# Side-chain replacements in a minibinder against a nucleoside-triphosphatase

The target was a nucleoside-triphosphatase from Eubacteriales, possibly a single domain of it.

Target sequence: MKNKIFITAKPGSGKTTAIKEIVSQIGIEKCKGFYTEEIRKNQKRAGFKIKTLDGREGILASTDSKSGLRHGKYGLDIETFEELCLSSIESGIDDDKVIVIDEVGPMEMHSEKFKTLLKIIIKRPSIVIGSICYRNFPWIDEFKRSKEIEVIELNLENRNDIPSIVLTKLGIK

Starting binder sequence: DKKLMKKLKKQIKKVEKAGKVTEKSVKKVNKLASKISNKSKMKLMDMLEKVGDKIGNYSLFERVGRMLIRR

A model of the two together, with the target as the first chain:
């Protein structure tokens, strides 16, 4: 029925791991989009990078950044994020691939282009799989209520079941 | 942005009343939309989405949105 499915979970509960498992079962060559991954220095979180499914990457956020655009202790590189995100998704919105968006979160909300992309892709036929931050933010909360999307909470009790639940809802398994 | 948004609202209302999206209407809206600030883009997208909901056709919404992304 709905084919735009987003996972929400408390930080560190395994959202990205679940999404990677789903992508693996679909086949990565049938998917496009990106993941957000932590950057760590000396066992401490120092930022976040974007990794596209087609193998490109760039820094979204870093403690070392001198950028004036910030989110907490992180300086943001929204231009790099937009380039990677848009080039991985927008150029082939109608190409039958599954679109992967990890994550719709507060750092990414600094991009008006990303917000516009999100609103466009949920109106298109393509399957969308992604994650949404657990905390409440006004624009993201409104996006969560879109009629086209379904949000599923992942927690410690169900995280091993989430990939099969999502694949079943999408009619893939 | 106030003056541009008033012109945009007028053009969008014409599409809503007509119940259809034409190439001329897309060109008029895109020309005006290309000049608005980033802060107003989401408000514009919200208006276009509501028109799409009402007339059952999201092509104006999608085409304006794609133009705004590519800029």
């Amino acid at each position: 029925m709905k084919n735009k499915i987003f996972i929400t979970a408390k930080p560190g509960s395994g959202k990205t791991t679940a999404i990677k498992e789903i992508v693996s079962q679909i086949g990565i060559e049938k998917c496009k989009g990106f993941y957000t991954e932590e950057i760590r220095k000396n066992q401490k979180r120092a930022g976040f990078k974007i990794k596209t499914l087609d193998g490109r990457e760039g820094i979204l956020a870093s403690t070392d950044s001198k950028s004036g655009l910030r989110h907490g202790k992180y300086g943001l590189d929204i231009e790099t994020f937009e380039e990677l995100c848009l080039s991985s998704i927008e150029s082939g919105i109608d190409d039958d691939k599954v679109i992967v968006i990890d994550e719709v979160g507060p750092m990414e909300m600094h991009s008006e282009k990303f917000k516009t992309l999100l609103k466009i892709i949920i109106k298109r036929p393509s399957i969308v799989i992604g994650s949404i931050c657990y905390r409440n933010f006004p624009w993201i909360d409104e996006f969560k209520r879109s009629k086209e999307i379904e949000v599923i909470e992942l927690n410690l009790e169900n995280r091993n079941d989430i990939p099969s639940i999502v694949l079943t809802k999408l009619g893939i398994k | 942005d106030k003056k541009l948004m008033k012109k945009l609202k007028k053009q969008i209302k014409k599409v809503e009343k007509a119940g259809k999206v034409t190439e001329k209407s897309v060109k008029k809206v895109n020309k005006l939309a290309s000049k608005i600030s980033n802060k107003s883009k989401m408000k514009l997208m919200d208006m276009l989405e509501k028109v799409g909901d009402k007339i059952g056709n999201y092509s104006l919404f999608e085409r304006v949105g794609r133009m705004l992304i590519r800029r």

All structures and changes in binding were predicted by computation, and none was confirmed experimentally.

## Contacts along the target helix bearing T116

The first step, K41→F, replaced a lysine in binder helix 3 that had no steady contact with the target. Scored against the target, the variant showed a predicted gain in affinity. F41 lay against target E112 and T116, where its ring probably buried surface that the flexible lysine had left exposed. This variant became the parent sequence.

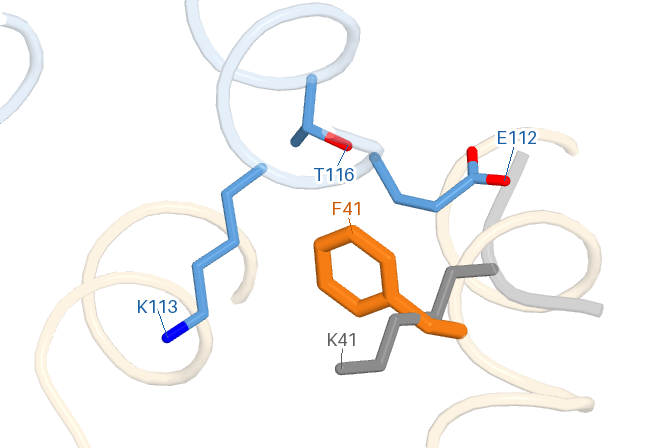
K41→F beside target E112, K113 and T116, with the old side chain gray, the new one orange and target residues blue. These views use one predicted model apiece and draw its polar contacts as dashes; the text goes by what most predictions agree on, which may be fewer bonds.

The next step combined R66→A and I69→G in binder helix 4. R66 had formed salt bridges with target E90 and D94 and touched I93, while I69 had rested on target L86, K113, T116 and L117, with a backbone hydrogen bond to K113. The prediction was a severe impairment. The binder shifted, leaving A66 to graze target S91 and G92, and G69 to graze L86. Losing charge pairing and hydrophobic bulk together was the likely cause.

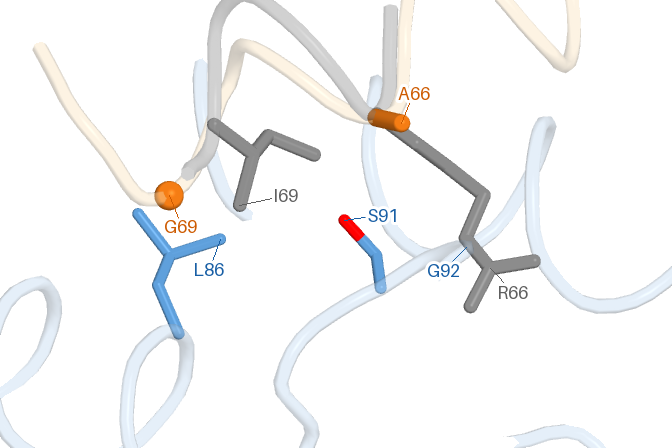
I69→G and R66→A near target L86, S91 and G92, with the old binder laid onto the new pose.

M45→H and I69→Q altered the methionine lying on target T116 and the isoleucine on the L86 and L117 patch. Following these replacements, the binder was predicted to bind far less tightly. No reliable pose emerged. Polar groups may have been costly to bury here, although neither replacement was tested alone.

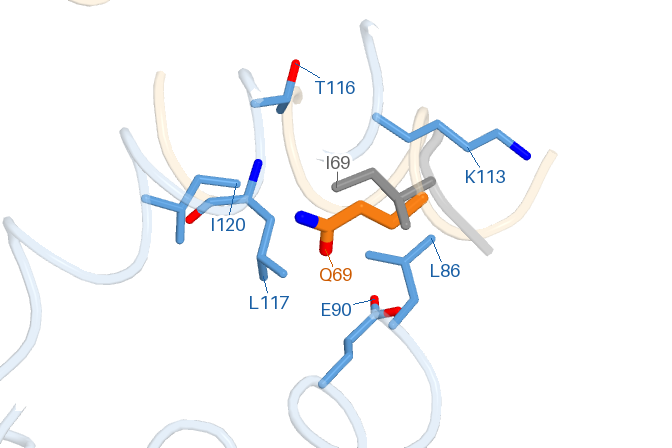
I69→Q among target L86, T116, L117 and I120.

## The charged edge

D53→N and R70→H changed two charged binder residues: D53 had paired with target K123, and R70 with target E90 and D94. The model expected binding to fall. N53 kept no steady contact, and H70 only packed against and hydrogen-bonded to E90. Neutral side chains presumably supplied less attraction than the salt bridges had.

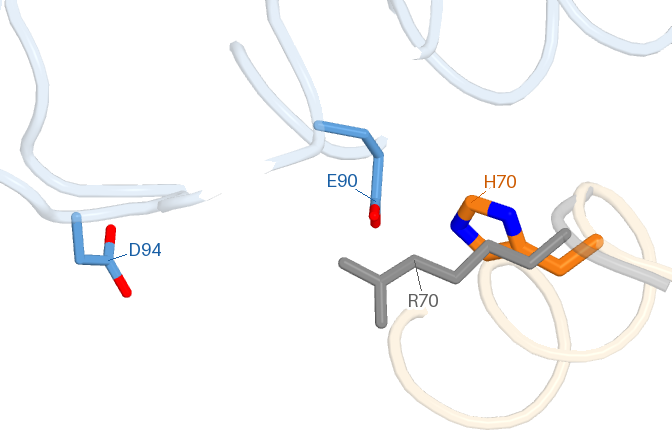
R70→H opposite target E90 and D94.

E62→Y replaced a glutamate that touched target I120 and formed a salt bridge with target R124. It was expected to weaken the complex. Y62 lay against target K123, R124 and P125, but the pose shifted and binder F41 lost its contacts. The ring apparently could not compensate for the missing negative charge.

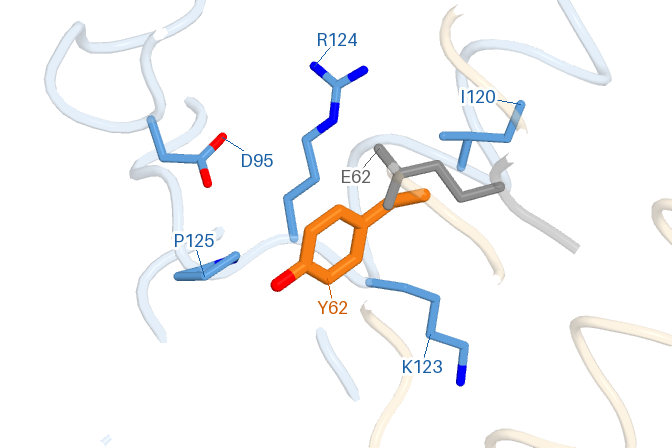
E62→Y near target I120, K123, R124 and P125.

## Across binder helices 3 and 4

One step joined F41→R, E49→K, I69→M and R70→K. In the parent sequence, F41 touched target E112 and T116, E49 paired with K119, I69 covered the L86 patch, and R70 paired with E90 and D94. Checked in silico, the variant looked like a major downgrade. R41 retained only E112, K49 brought a positive charge close to target K123, and K70 merely brushed K113, whereas M69 still covered the patch. Repulsion and lost salt bridges were plausible causes, but could not be separated.

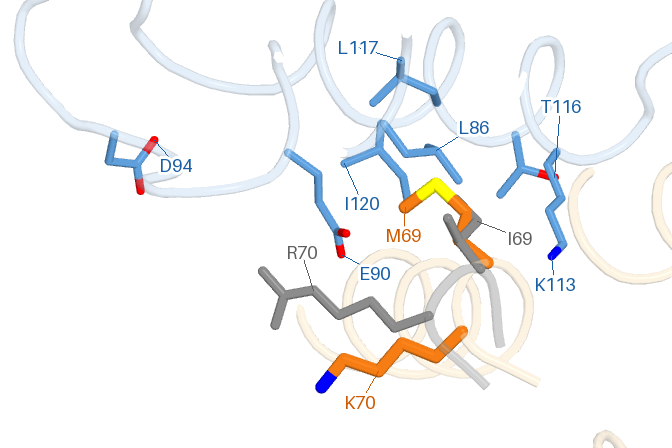
I69→M and R70→K with target L86, E90, D94, T116 and L117.

M42→F and E49→R altered the binder's contact with target E112 and its salt bridge to target K119. The variant registered a large predicted loss in affinity. It had no dependable pose. An arginine facing target K119 and K123 could have been repelled, and the rigid ring at 42 might have fitted poorly.

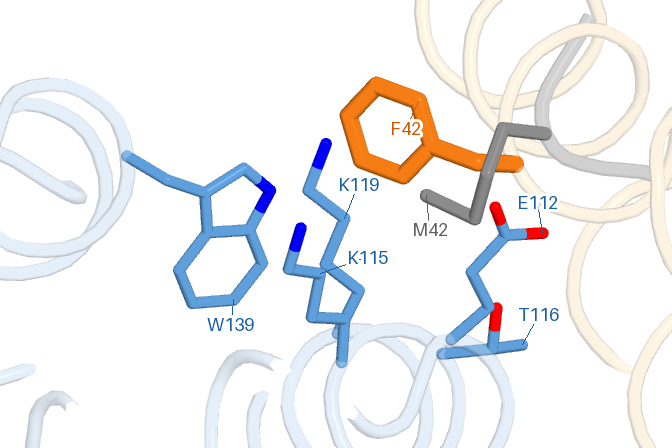
M42→F beside target E112, K115, T116, K119 and W139.

E62→F, I69→V, R70→E and R71→Y came together. The first three original residues had engaged target R124, the L86 patch and the E90 and D94 pair, respectively, while R71 only grazed K113. A severe impairment was the computed result. The binder could not be placed with confidence. Among the possible reasons, F62 could form no salt bridge, V69 offered less bulk, and E70 would have faced two target acids.

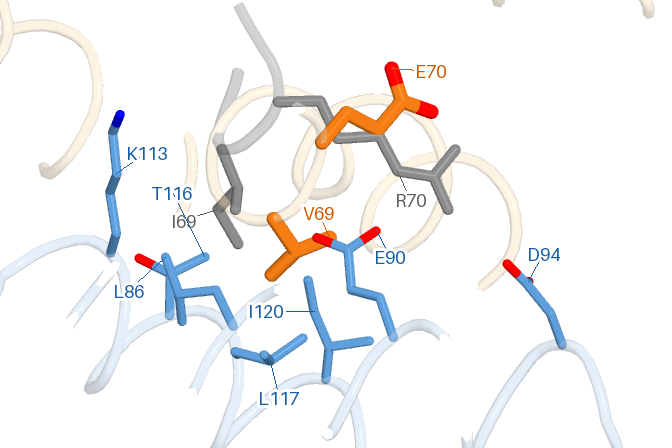
I69→V and R70→E near target L86, E90, D94 and L117, with the variant laid onto the earlier design's pose.

## Along binder helix 4

F61→T and E62→Q replaced the ring resting on target K119 and I120 and the acid paired with target R124. The resulting binder was predicted to bind much less tightly. No trustworthy pose was found, perhaps because hydrophobic cover and a charge pair disappeared together.

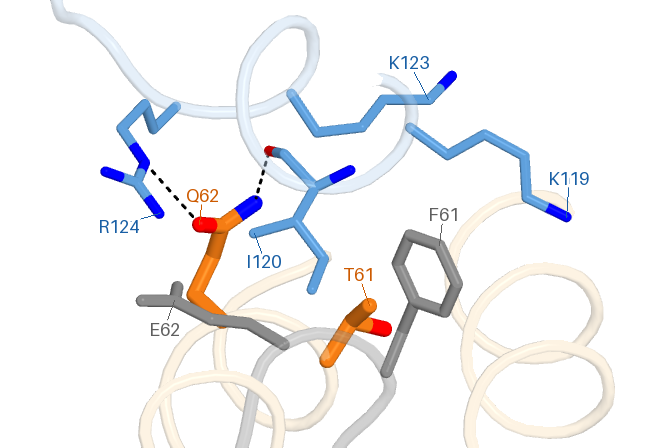
E62→Q and F61→T facing target K119, I120, K123 and R124.

L68→V shortened a binder leucine that made only glancing contact with target K113. The model expected binding to decline. V68 grazed K113 just as lightly, so its own contacts did not explain the result. However, binder I69 lost its packing and hydrogen bond to K113, and F41 left target E112. Valine, which is less suited to helices, may have disturbed its neighbours.

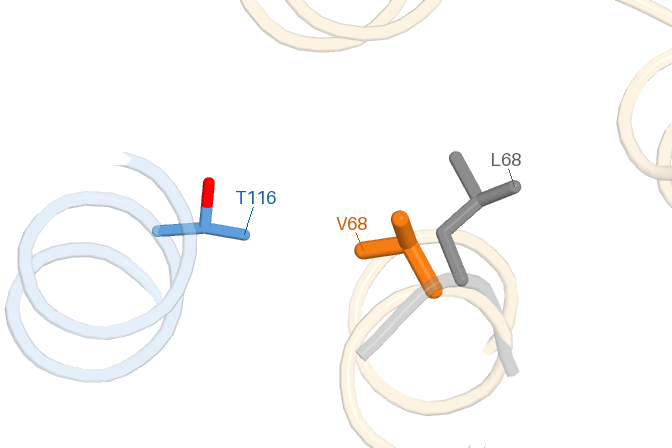
L68→V near target T116.

Y58→W, F61→Y, E62→Y and R70→M changed the binder residues that contacted, in order, target K123, the K119 and I120 surface, R124, and the E90 and D94 pair. The combination was expected to weaken the complex greatly. It yielded no reliable pose. Y62 had already been unfavorable alone, and the added ring bulk and the loss of the charge at 70 may have compounded its effect.

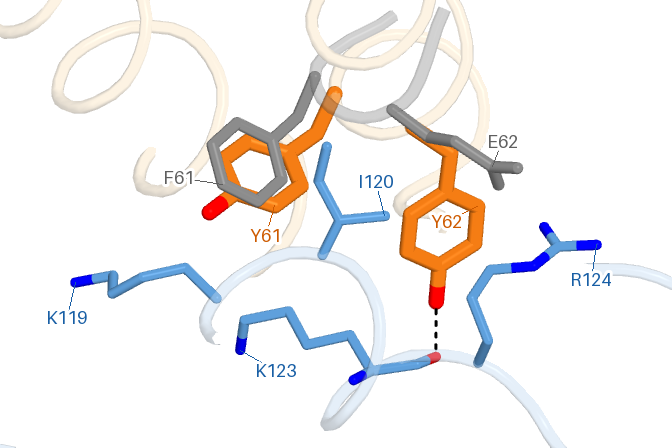
E62→Y and F61→Y opposite target K119, I120, K123 and R124.

F61→N changed only the ring lying on target K119 and I120. In silico, this looked like a steep downgrade. N61 scarcely reached target I120 and K123, the binder shifted, and F41 again lost its contacts. This isolated replacement suggested that position 61 needed a sizeable nonpolar side chain to seat the helix.

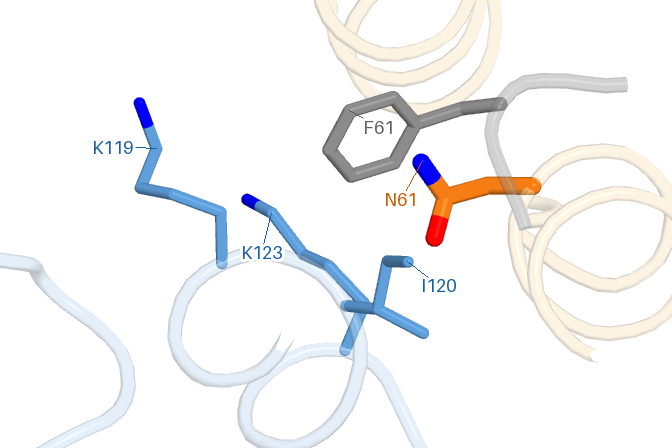
F61→N beside target K119, I120 and K123.

E62→R and R66→V replaced the binder's partners for target R124 and for target E90 and D94. The variant showed a large computed loss in affinity. In a shifted pose, R62 hydrogen-bonded to the backbone of target K123 but sat near the like charge of R124, and V66 only skimmed target I93 and R124. The new hydrogen bond was probably a poor exchange for charge complementarity.

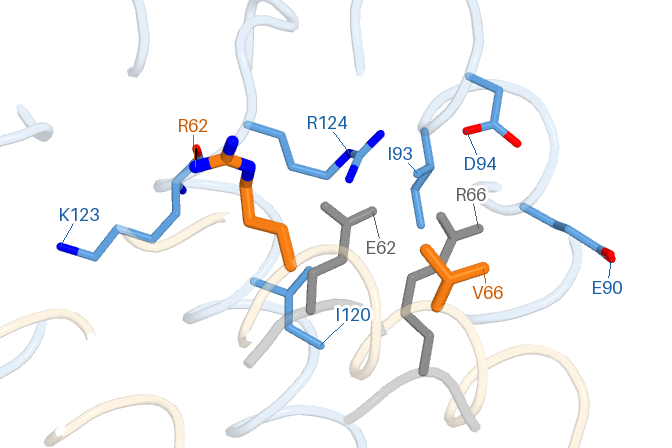
E62→R and R66→V among target E90, I93, D94, K123 and R124.

## The rim near E112 and the hydrophobic patch

N30→M and F41→W changed a residue in binder helix 2 with no steady target contact and the ring on target E112 and T116. The prediction was an improvement. M30 likewise made no steady contact, while W41 packed against target E112 and K113 and hydrogen-bonded to T116. The larger ring was the likelier contributor, though it was not tested alone. Both replacements entered the parent sequence.

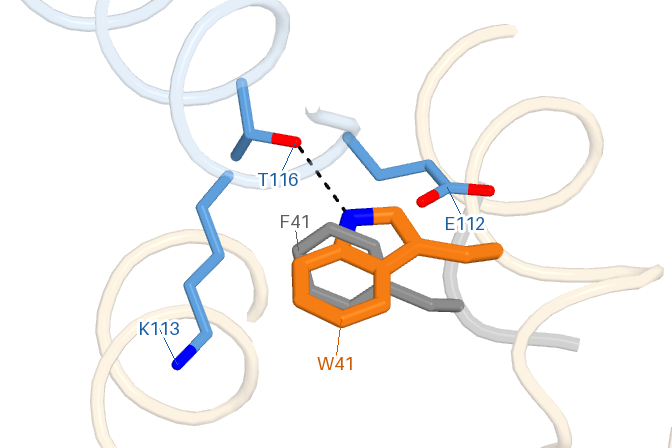
F41→W against target E112, K113 and T116.

F61→M, E62→D, I69→M and R71→K were then made together. F61 had touched target K119 and I120, E62 had touched I120 and paired with R124, I69 had covered the L86 patch, and R71 had grazed K113. This binder was predicted to bind more tightly than the parent sequence. M61 stayed on target K119, D62 kept the R124 salt bridge, and M69 spread across L86, E90, T116, L117 and I120. K71 made a backbone hydrogen bond to target K113, a bond no longer seen at position 69, and W41 lost its hydrogen bond to T116.

Each replacement preserved charge or nonpolar character, which may have allowed a closer fit. None could be credited individually, and M69 had also appeared in a much poorer combination. All four were retained.

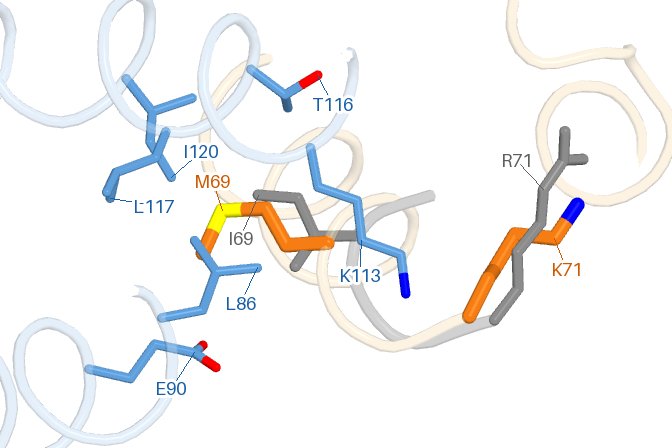
I69→M and R71→K with target L86, E90, K113, T116, L117 and I120.

## The interface as a whole

That variant was the best overall, with a confidently modelled interface and far better predicted binding than the starting design.

Final binder sequence: DKKLMKKLKKQIKKVEKAGKVTEKSVKKVMKLASKISNKSWMKLMDMLEKVGDKIGNYSLMDRVGRMLMRK

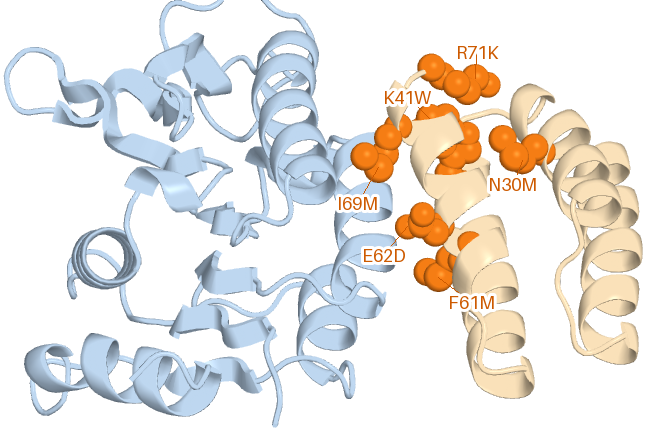
The whole final complex, with the target pale blue, the binder pale orange and side chains that differ from the start shown as orange spheres.

The predictions favored a nonpolar centre. Binder position 69 suited isoleucine or methionine over target L86, T116 and L117, and position 61 suited phenylalanine or methionine against target K119. Position 41 favored an aromatic ring beside target E112, while methionines at 42 and 45 covered the surface around target T116.

Around this centre, the predictions favored complementary charges: binder acids at 46, 49 and 53 facing target K119 and K123, an acid at 62 facing target R124, and arginines at 66 and 70 facing the acidic E90 and D94 region. They disfavored small or polar residues at 61 and 69, a ring at 62, valine at 68, and removal or reversal of the paired charges. Only Y62, V68 and N61 were shown to be unfavorable on their own, and the other cautions rested on combined replacements.